Let's begin with the starting design, a helical minibinder of 63 residues, and its target, holo-[acyl-carrier-protein] synthase from unclassified Elusimicrobiota.

The target sequence: MKGIGIDIVEVARIERLARGRRFLEKIFTDDEIRYCGSKKNSAQHYAVRFAAKEAVWKALSSRSPRLAHRDIGVRNSRDGSPRVYIKNRLAAGVLISLTHTKEYAAAFCVAKR

The starting binder: SLPALLARIRSAVERDPTLAYGALVFVLDLGDAMERRGEMTPQADRDVSRALDFLIAAFRRTR

Predicted starting complex, target first:
């Protein structure tokens, strides 16, 4: 069973799409929209979560090929580390690492058993 | 008409998937404009939503 995924996206592309409320609602959870929309550099926060959803999807594709982007949520814990939720439930065995620059956002995912 | 326009966009992206991002931006902007003009009937909303689902999937495949 494949347990690894990686994705990179251009921040500017996600920024442009995120101007459309319908795009936000199809891709991101309500919690993610509230969180990212509250940040002064919202485009980077959206872009890295888009990359995270893709990385998680790739890591899980053989197990859960029908997951939608909205089914995969990313929330920061109190120590700032990102945690993955699948359909609002903590996916303790799905680990991610996130990074971004002004131009690109990237995510790496390892899905354990 | 809206259905005919969306069908043409879908066909163009099916023939050339590199158009997916531009088409996605266009349909998002079209939906926003229709909302501002009060032209978003329930049927138009469903048609736009289905087109966006297709275009998002195509965008994912061509990145």
């Amino acid at each position: 069973m494949k347990g690894i995924g990686i994705d990179i996206v251009e921040v500017a592309r996600i920024e442009r799409l995120a101007r459309g409320r319908r795009f936000l609602e199809k891709i991101f959870t309500d919690d993610e929209i509230r969180y990212c929309g509250s940040k002064k550099n919202s485009a980077q926060h959206y872009a890295v979560r888009f990359a995270a959803k893709e990385a998680v999807w790739k890591a899980l594709s053989s197990r859960s090929p029908r997951l939608a982007h909205r089914d995969i949520g990313v929330r920061n814990s109190r120590d700032g580390s990102p945690r993955v939720y699948i359909k609002n439930r903590l996916a303790a065995g799905v680990l991610i690492s996130l990074t971004h620059t002004k131009e690109y956002a990237a995510a790496f995912c390892v899905a354990k058993r | 008409s809206l259905p005919a326009l969306l069908a043409r966009i879908r066909s163009a992206v099916e023939r050339d998937p590199t158009l997916a991002y531009g088409a996605l931006v266009f349909v998002l902007d079209l939906g926003d404009a229709m909302e501002r003009r009060g032209e978003m009937t329930p049927q138009a909303d469903r048609d736009v939503s289905r087109a966006l689902d297709f275009l998002i999937a195509a965008f994912r495949r061509t990145r």

Every structure and binding outcome here was computed, not measured. The binder's second helix lay against target R13, R16, L17, R22 and F23, while its third ran past target K26, I27 and F50 toward E54. Salt bridges accompanied the hydrophobic contacts, pairing binder carboxylates with target R16, R22 and K26, and binder arginines with target D7 and E54. Each variant was built on the current lead, initially this design.

## L52Y

Variant L52Y behaved in the prediction as a badly compromised binder. On helix 3, leucine had rested against target R22 and K26, whereas tyrosine only grazed R22. Its larger, flat ring probably fitted poorly against those long side chains.

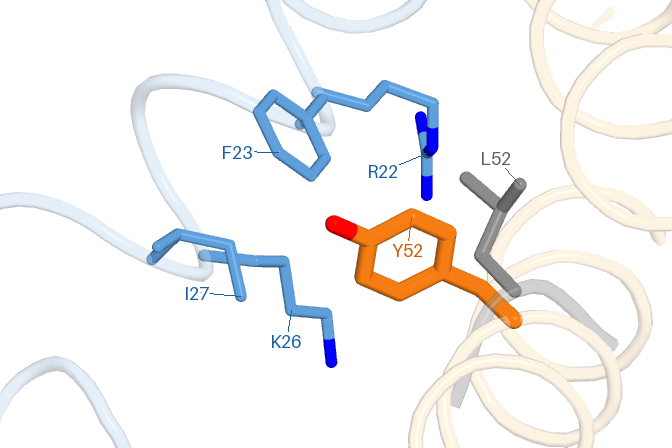
L52Y is shown with the old side chain gray, the new one orange, and target R22, F23, K26 and I27 blue. Dashes in these pictures mark polar contacts in a single prediction; the text follows the consensus of the predictions, so the two can differ.

## Y21D

Seemingly, the Y21D variant's predicted affinity was far below the current lead's. This helix 2 tyrosine had covered target R13 and L17. Aspartate formed a salt bridge with R13 but left L17, suggesting that a charge pair could not replace the ring's broad surface.

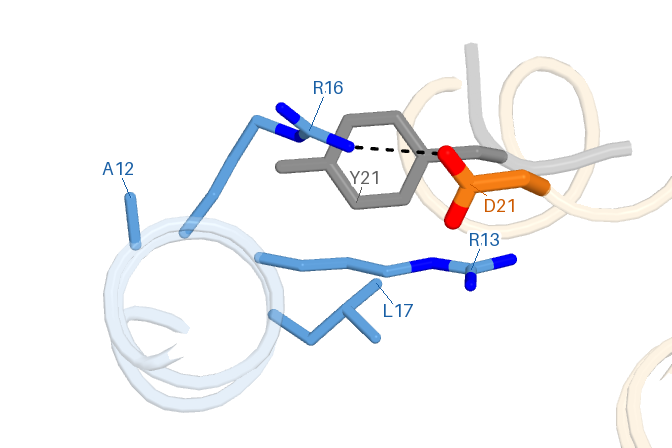
Y21D is shown beside target R13, R16 and L17.

## Y21Q

I'd call Y21Q a heavy loser for predicted binding. Glutamine lay against target R13 and hydrogen-bonded to it, but also gave up L17. Both replacements thus pointed to the value of reaching that leucine.

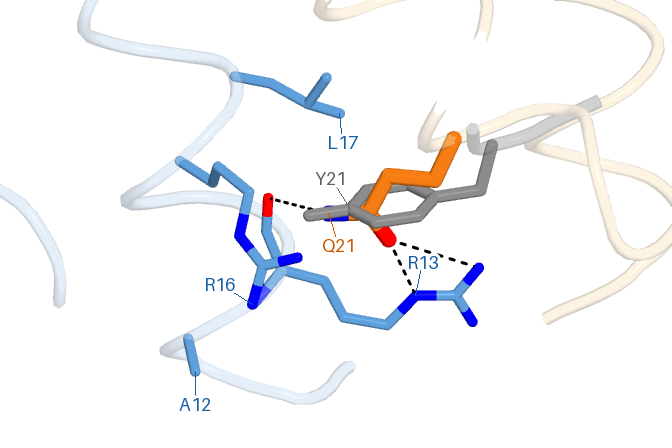
Y21Q is shown beside target R13, R16 and L17.

## G22E

Carrying G22E, the binder was predicted to bind more strongly, and it became the current lead. Neither residue at this helix 2 position touched the target consistently. Elsewhere, binder Y21 and R60 gained hydrogen bonds to the backbone of target R13 and L67, respectively, while some hydrophobic contacts disappeared. Glutamate may have steadied the helix, which glycine tends to loosen, but no direct contact explained the gain.

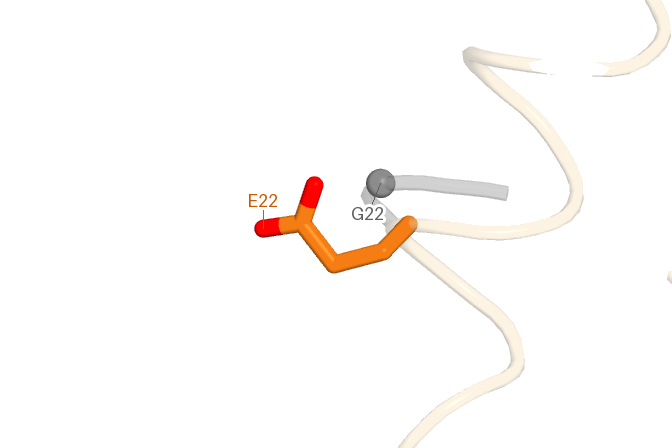
G22E is shown with no target residue near enough to draw.

## L24R

The L24R variant was expected to bind far more weakly than the current lead. Leucine on helix 2 had only brushed target L17, yet with arginine the binder could not be placed reliably. A long, charged side chain may have been hard to accommodate there, though there were no new contacts to inspect.

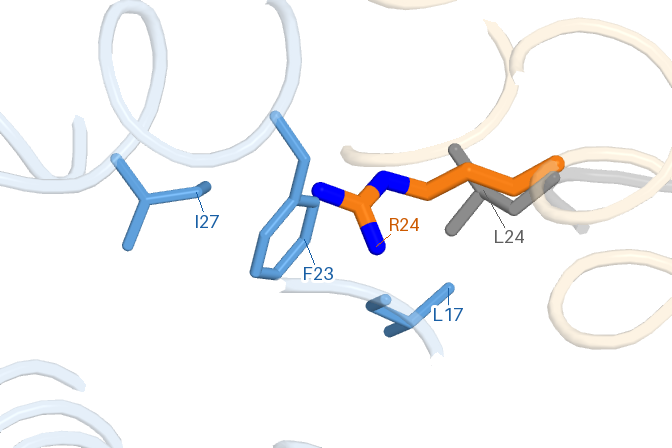
L24R is laid onto the earlier pose, beside target L17, F23 and I27.

## L28M

Variant L28M behaved as a compromised binder in the calculation. From helix 2, leucine had nestled among target L17, R22 and F23. Methionine kept L17 but traded the others for G20, so the branched shape apparently suited this patch better.

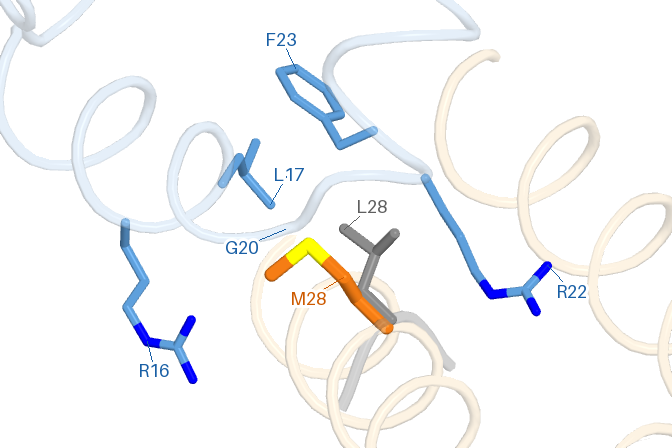
L28M is shown among target L17, G20, R22 and F23.

## D53Y

The D53Y variant's computed affinity fell far below the current lead's. Aspartate on helix 3 had formed a salt bridge with target K26, while tyrosine merely leaned on that lysine. Hydrophobic contacts gained elsewhere seemingly could not repay the lost charge pairing.

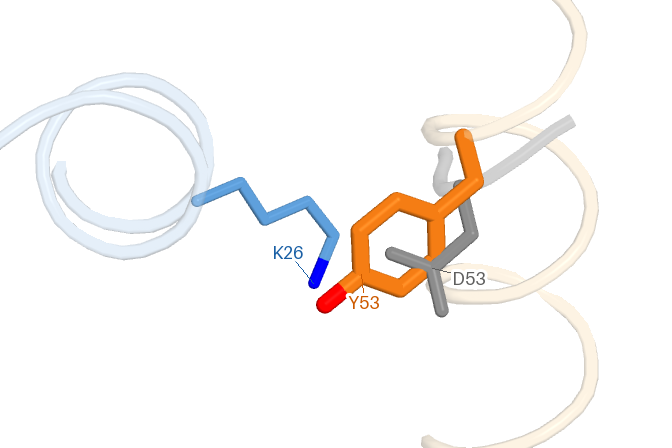
D53Y is shown next to target K26.

## R60P

I'd call R60P a loser for modelled binding, by a wide margin. Near the end of helix 3, arginine had paired with target E54, touched W57 and H69, and hydrogen-bonded to the L67 backbone. Proline sat against target F50 and E54, but offered neither charge nor a hydrogen-bond donor, and may also have distorted the helix.

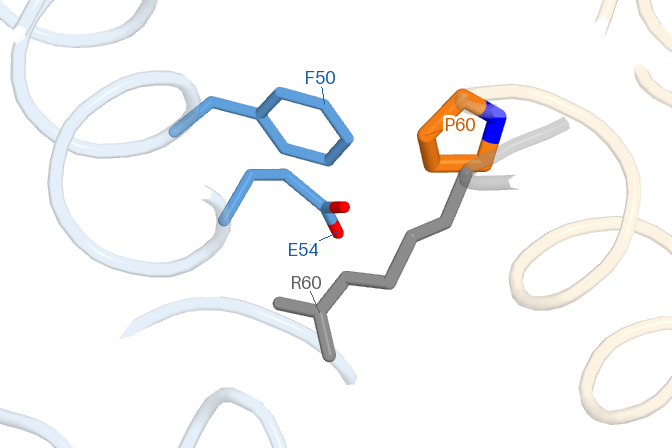
R60P is shown near target F50 and E54, with the old binder laid onto the new pose.

## S49A

With S49A, the binder was predicted to be weaker than the current lead. Serine on helix 3 had hydrogen-bonded to target K26, which alanine scarcely reached. With no other contacts changing, the missing hydroxyl was the likely cause.

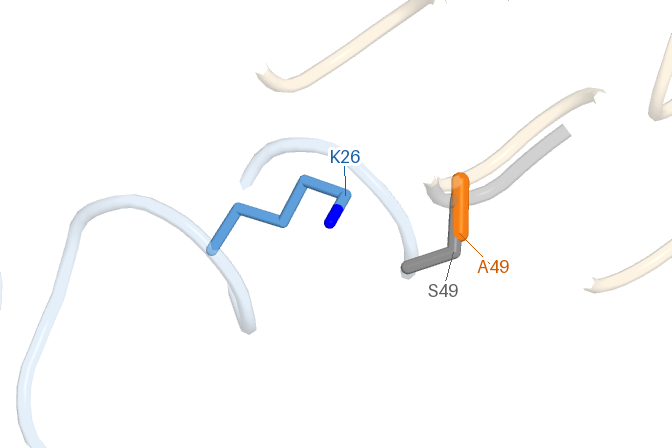
S49A is shown next to target K26.

## F59W

The F59W variant was expected to show stronger binding, and it became the current lead, retaining G22E. Phenylalanine on helix 3 had been touching only target F50, while tryptophan spanned L17, F23 and F50. The larger ring system presumably filled this hydrophobic patch more completely.

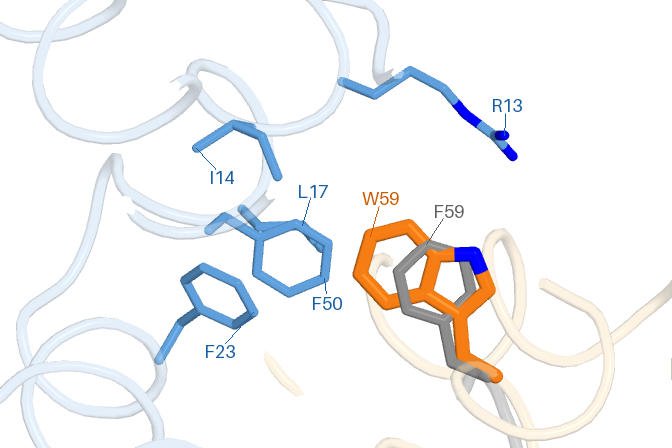
F59W is shown among target I14, L17, F23 and F50.

## L24Y

Variant L24Y behaved as a severely compromised binder in the prediction. Tyrosine kept leucine's contact with target L17 and added F23, but binder W59 lost both. Together with the arginine result, this suggested little room for a larger side chain here.

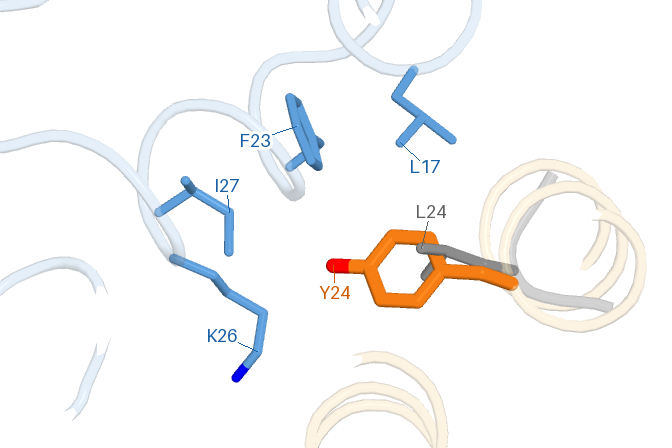
L24Y is shown beside target L17, F23, K26 and I27.

## I56T

Seemingly, I56T lowered the computed affinity relative to the current lead. Isoleucine on helix 3 had met target K26 and I27. Threonine kept only I27, and binder W59 lost target F23. A smaller, more polar residue probably left this region less snug.

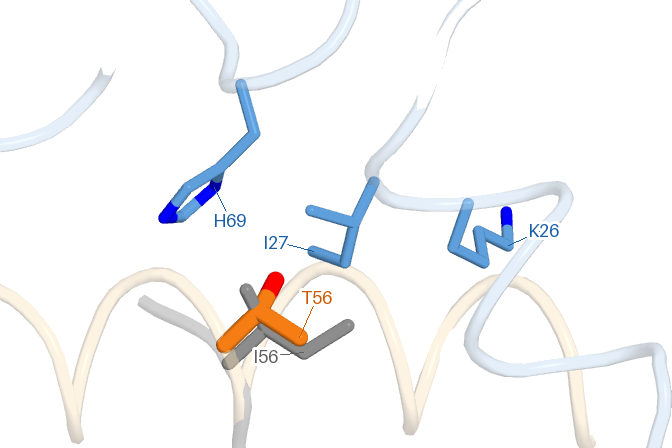
I56T is shown near target K26, I27 and H69.

## W59I

I'd call W59I a loser for predicted binding. Where tryptophan had bridged target L17, F23 and F50, isoleucine made no lasting contact. Being hydrophobic was apparently insufficient without the reach.

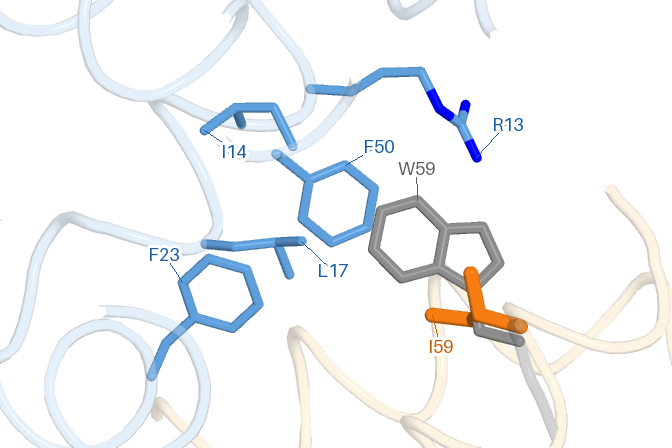
W59I is shown with target I14, L17, F23 and F50.

## V25A

Carrying V25A, the binder was modelled as stronger, and this edit joined G22E and F59W in the current lead. Valine and alanine both touched target R16 from helix 2, so the contacts did not explain the gain. Alanine's greater preference for helices was one possibility.

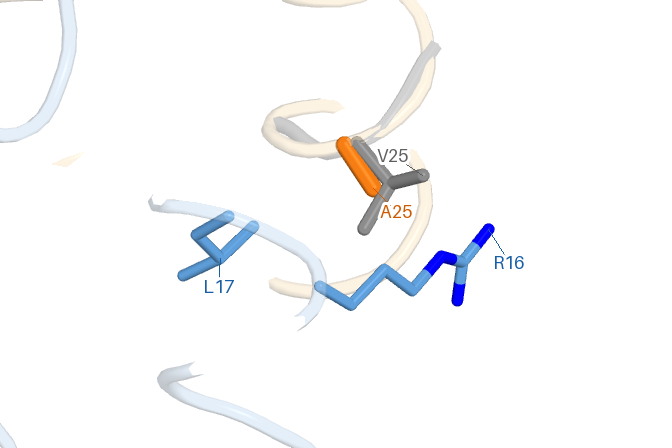
V25A is shown beside target R16 and L17.

## E35R

The E35R variant was expected to bind more weakly than the current lead. Glutamate on helix 2 had formed a salt bridge with target R22. Arginine put positive charge beside positive charge, presumably turning attraction into repulsion.

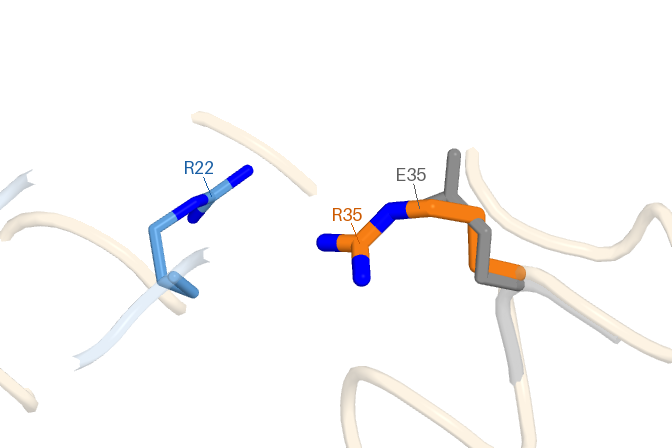
E35R is shown next to target R22.

## E35Q

Variant E35Q behaved as roughly equivalent to the current lead in the prediction, and was not kept. A hydrogen bond to target R22 replaced the salt bridge, suggesting that a neutral polar partner was enough here.

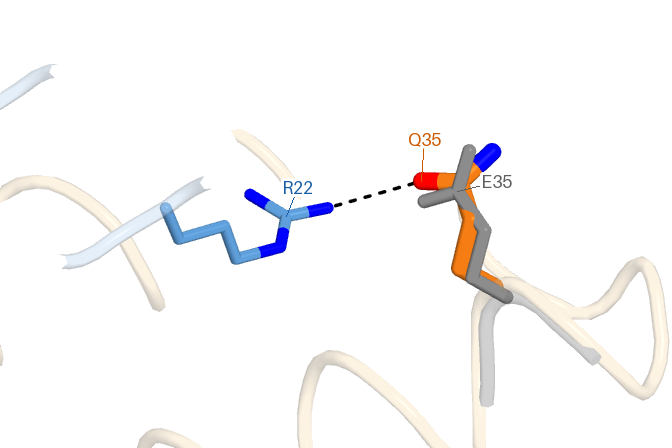
E35Q is shown next to target R22.

## D32L

The D32L variant's predicted affinity seemed about the same as the current lead's, so the lead stood. Aspartate on helix 2 had only skimmed target G20 and R22. Leucine made no persistent contact, although binder V48 now met target R22. The edited position probably contributed little.

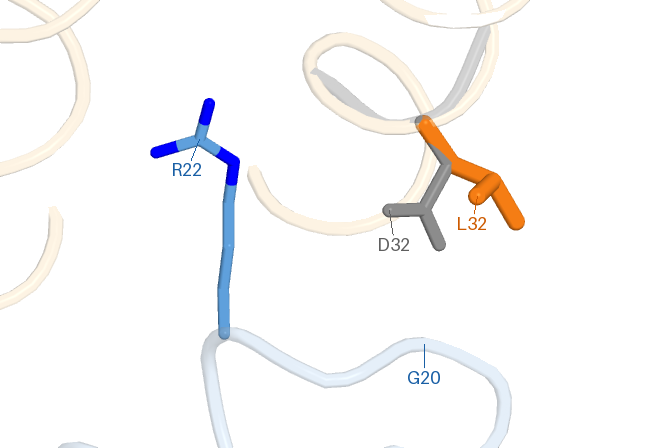
D32L is shown near target G20 and R22.

## The final design and what the target wants

The best design overall carried G22E, V25A and F59W, and was predicted to bind far better than the start.

Its sequence: SLPALLARIRSAVERDPTLAYEALAFVLDLGDAMERRGEMTPQADRDVSRALDFLIAAWRRTR

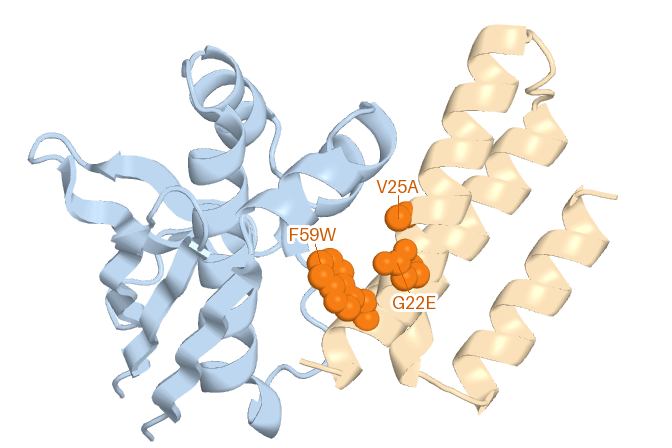
The final complex shows the target in pale blue, the binder in pale orange, and the edited side chains as orange spheres.

In this confidently modelled interface, binder E22 now formed a salt bridge with target R16, while binder D29, originally that arginine's partner, paired with target R19.

So what should you take away? The predictions favored a closely fitted hydrophobic surface over target L17, F23, I27 and F50. On the binder, that meant tryptophan at 59, tyrosine at 21, leucines at 24 and 28, and isoleucine at 56, with L52 resting along target R22 and K26.

Around that surface, they favored complementary polar groups: binder D53 and S49 for target K26, glutamate or glutamine at binder position 35 for target R22, and binder R60 for target E54. Binder D45 and R63 also formed salt bridges, but were never edited. Helix-friendly residues at binder positions 22 and 25 helped, for less certain reasons.

On the same predictions, avoid enlarging binder positions 24 or 52, shrinking 21, 56 or 59, or swapping leucine for methionine at 28. Keep the serine hydroxyl and the carboxylate that face target K26, keep proline out of binder position 60, and put no positive charge opposite target R22.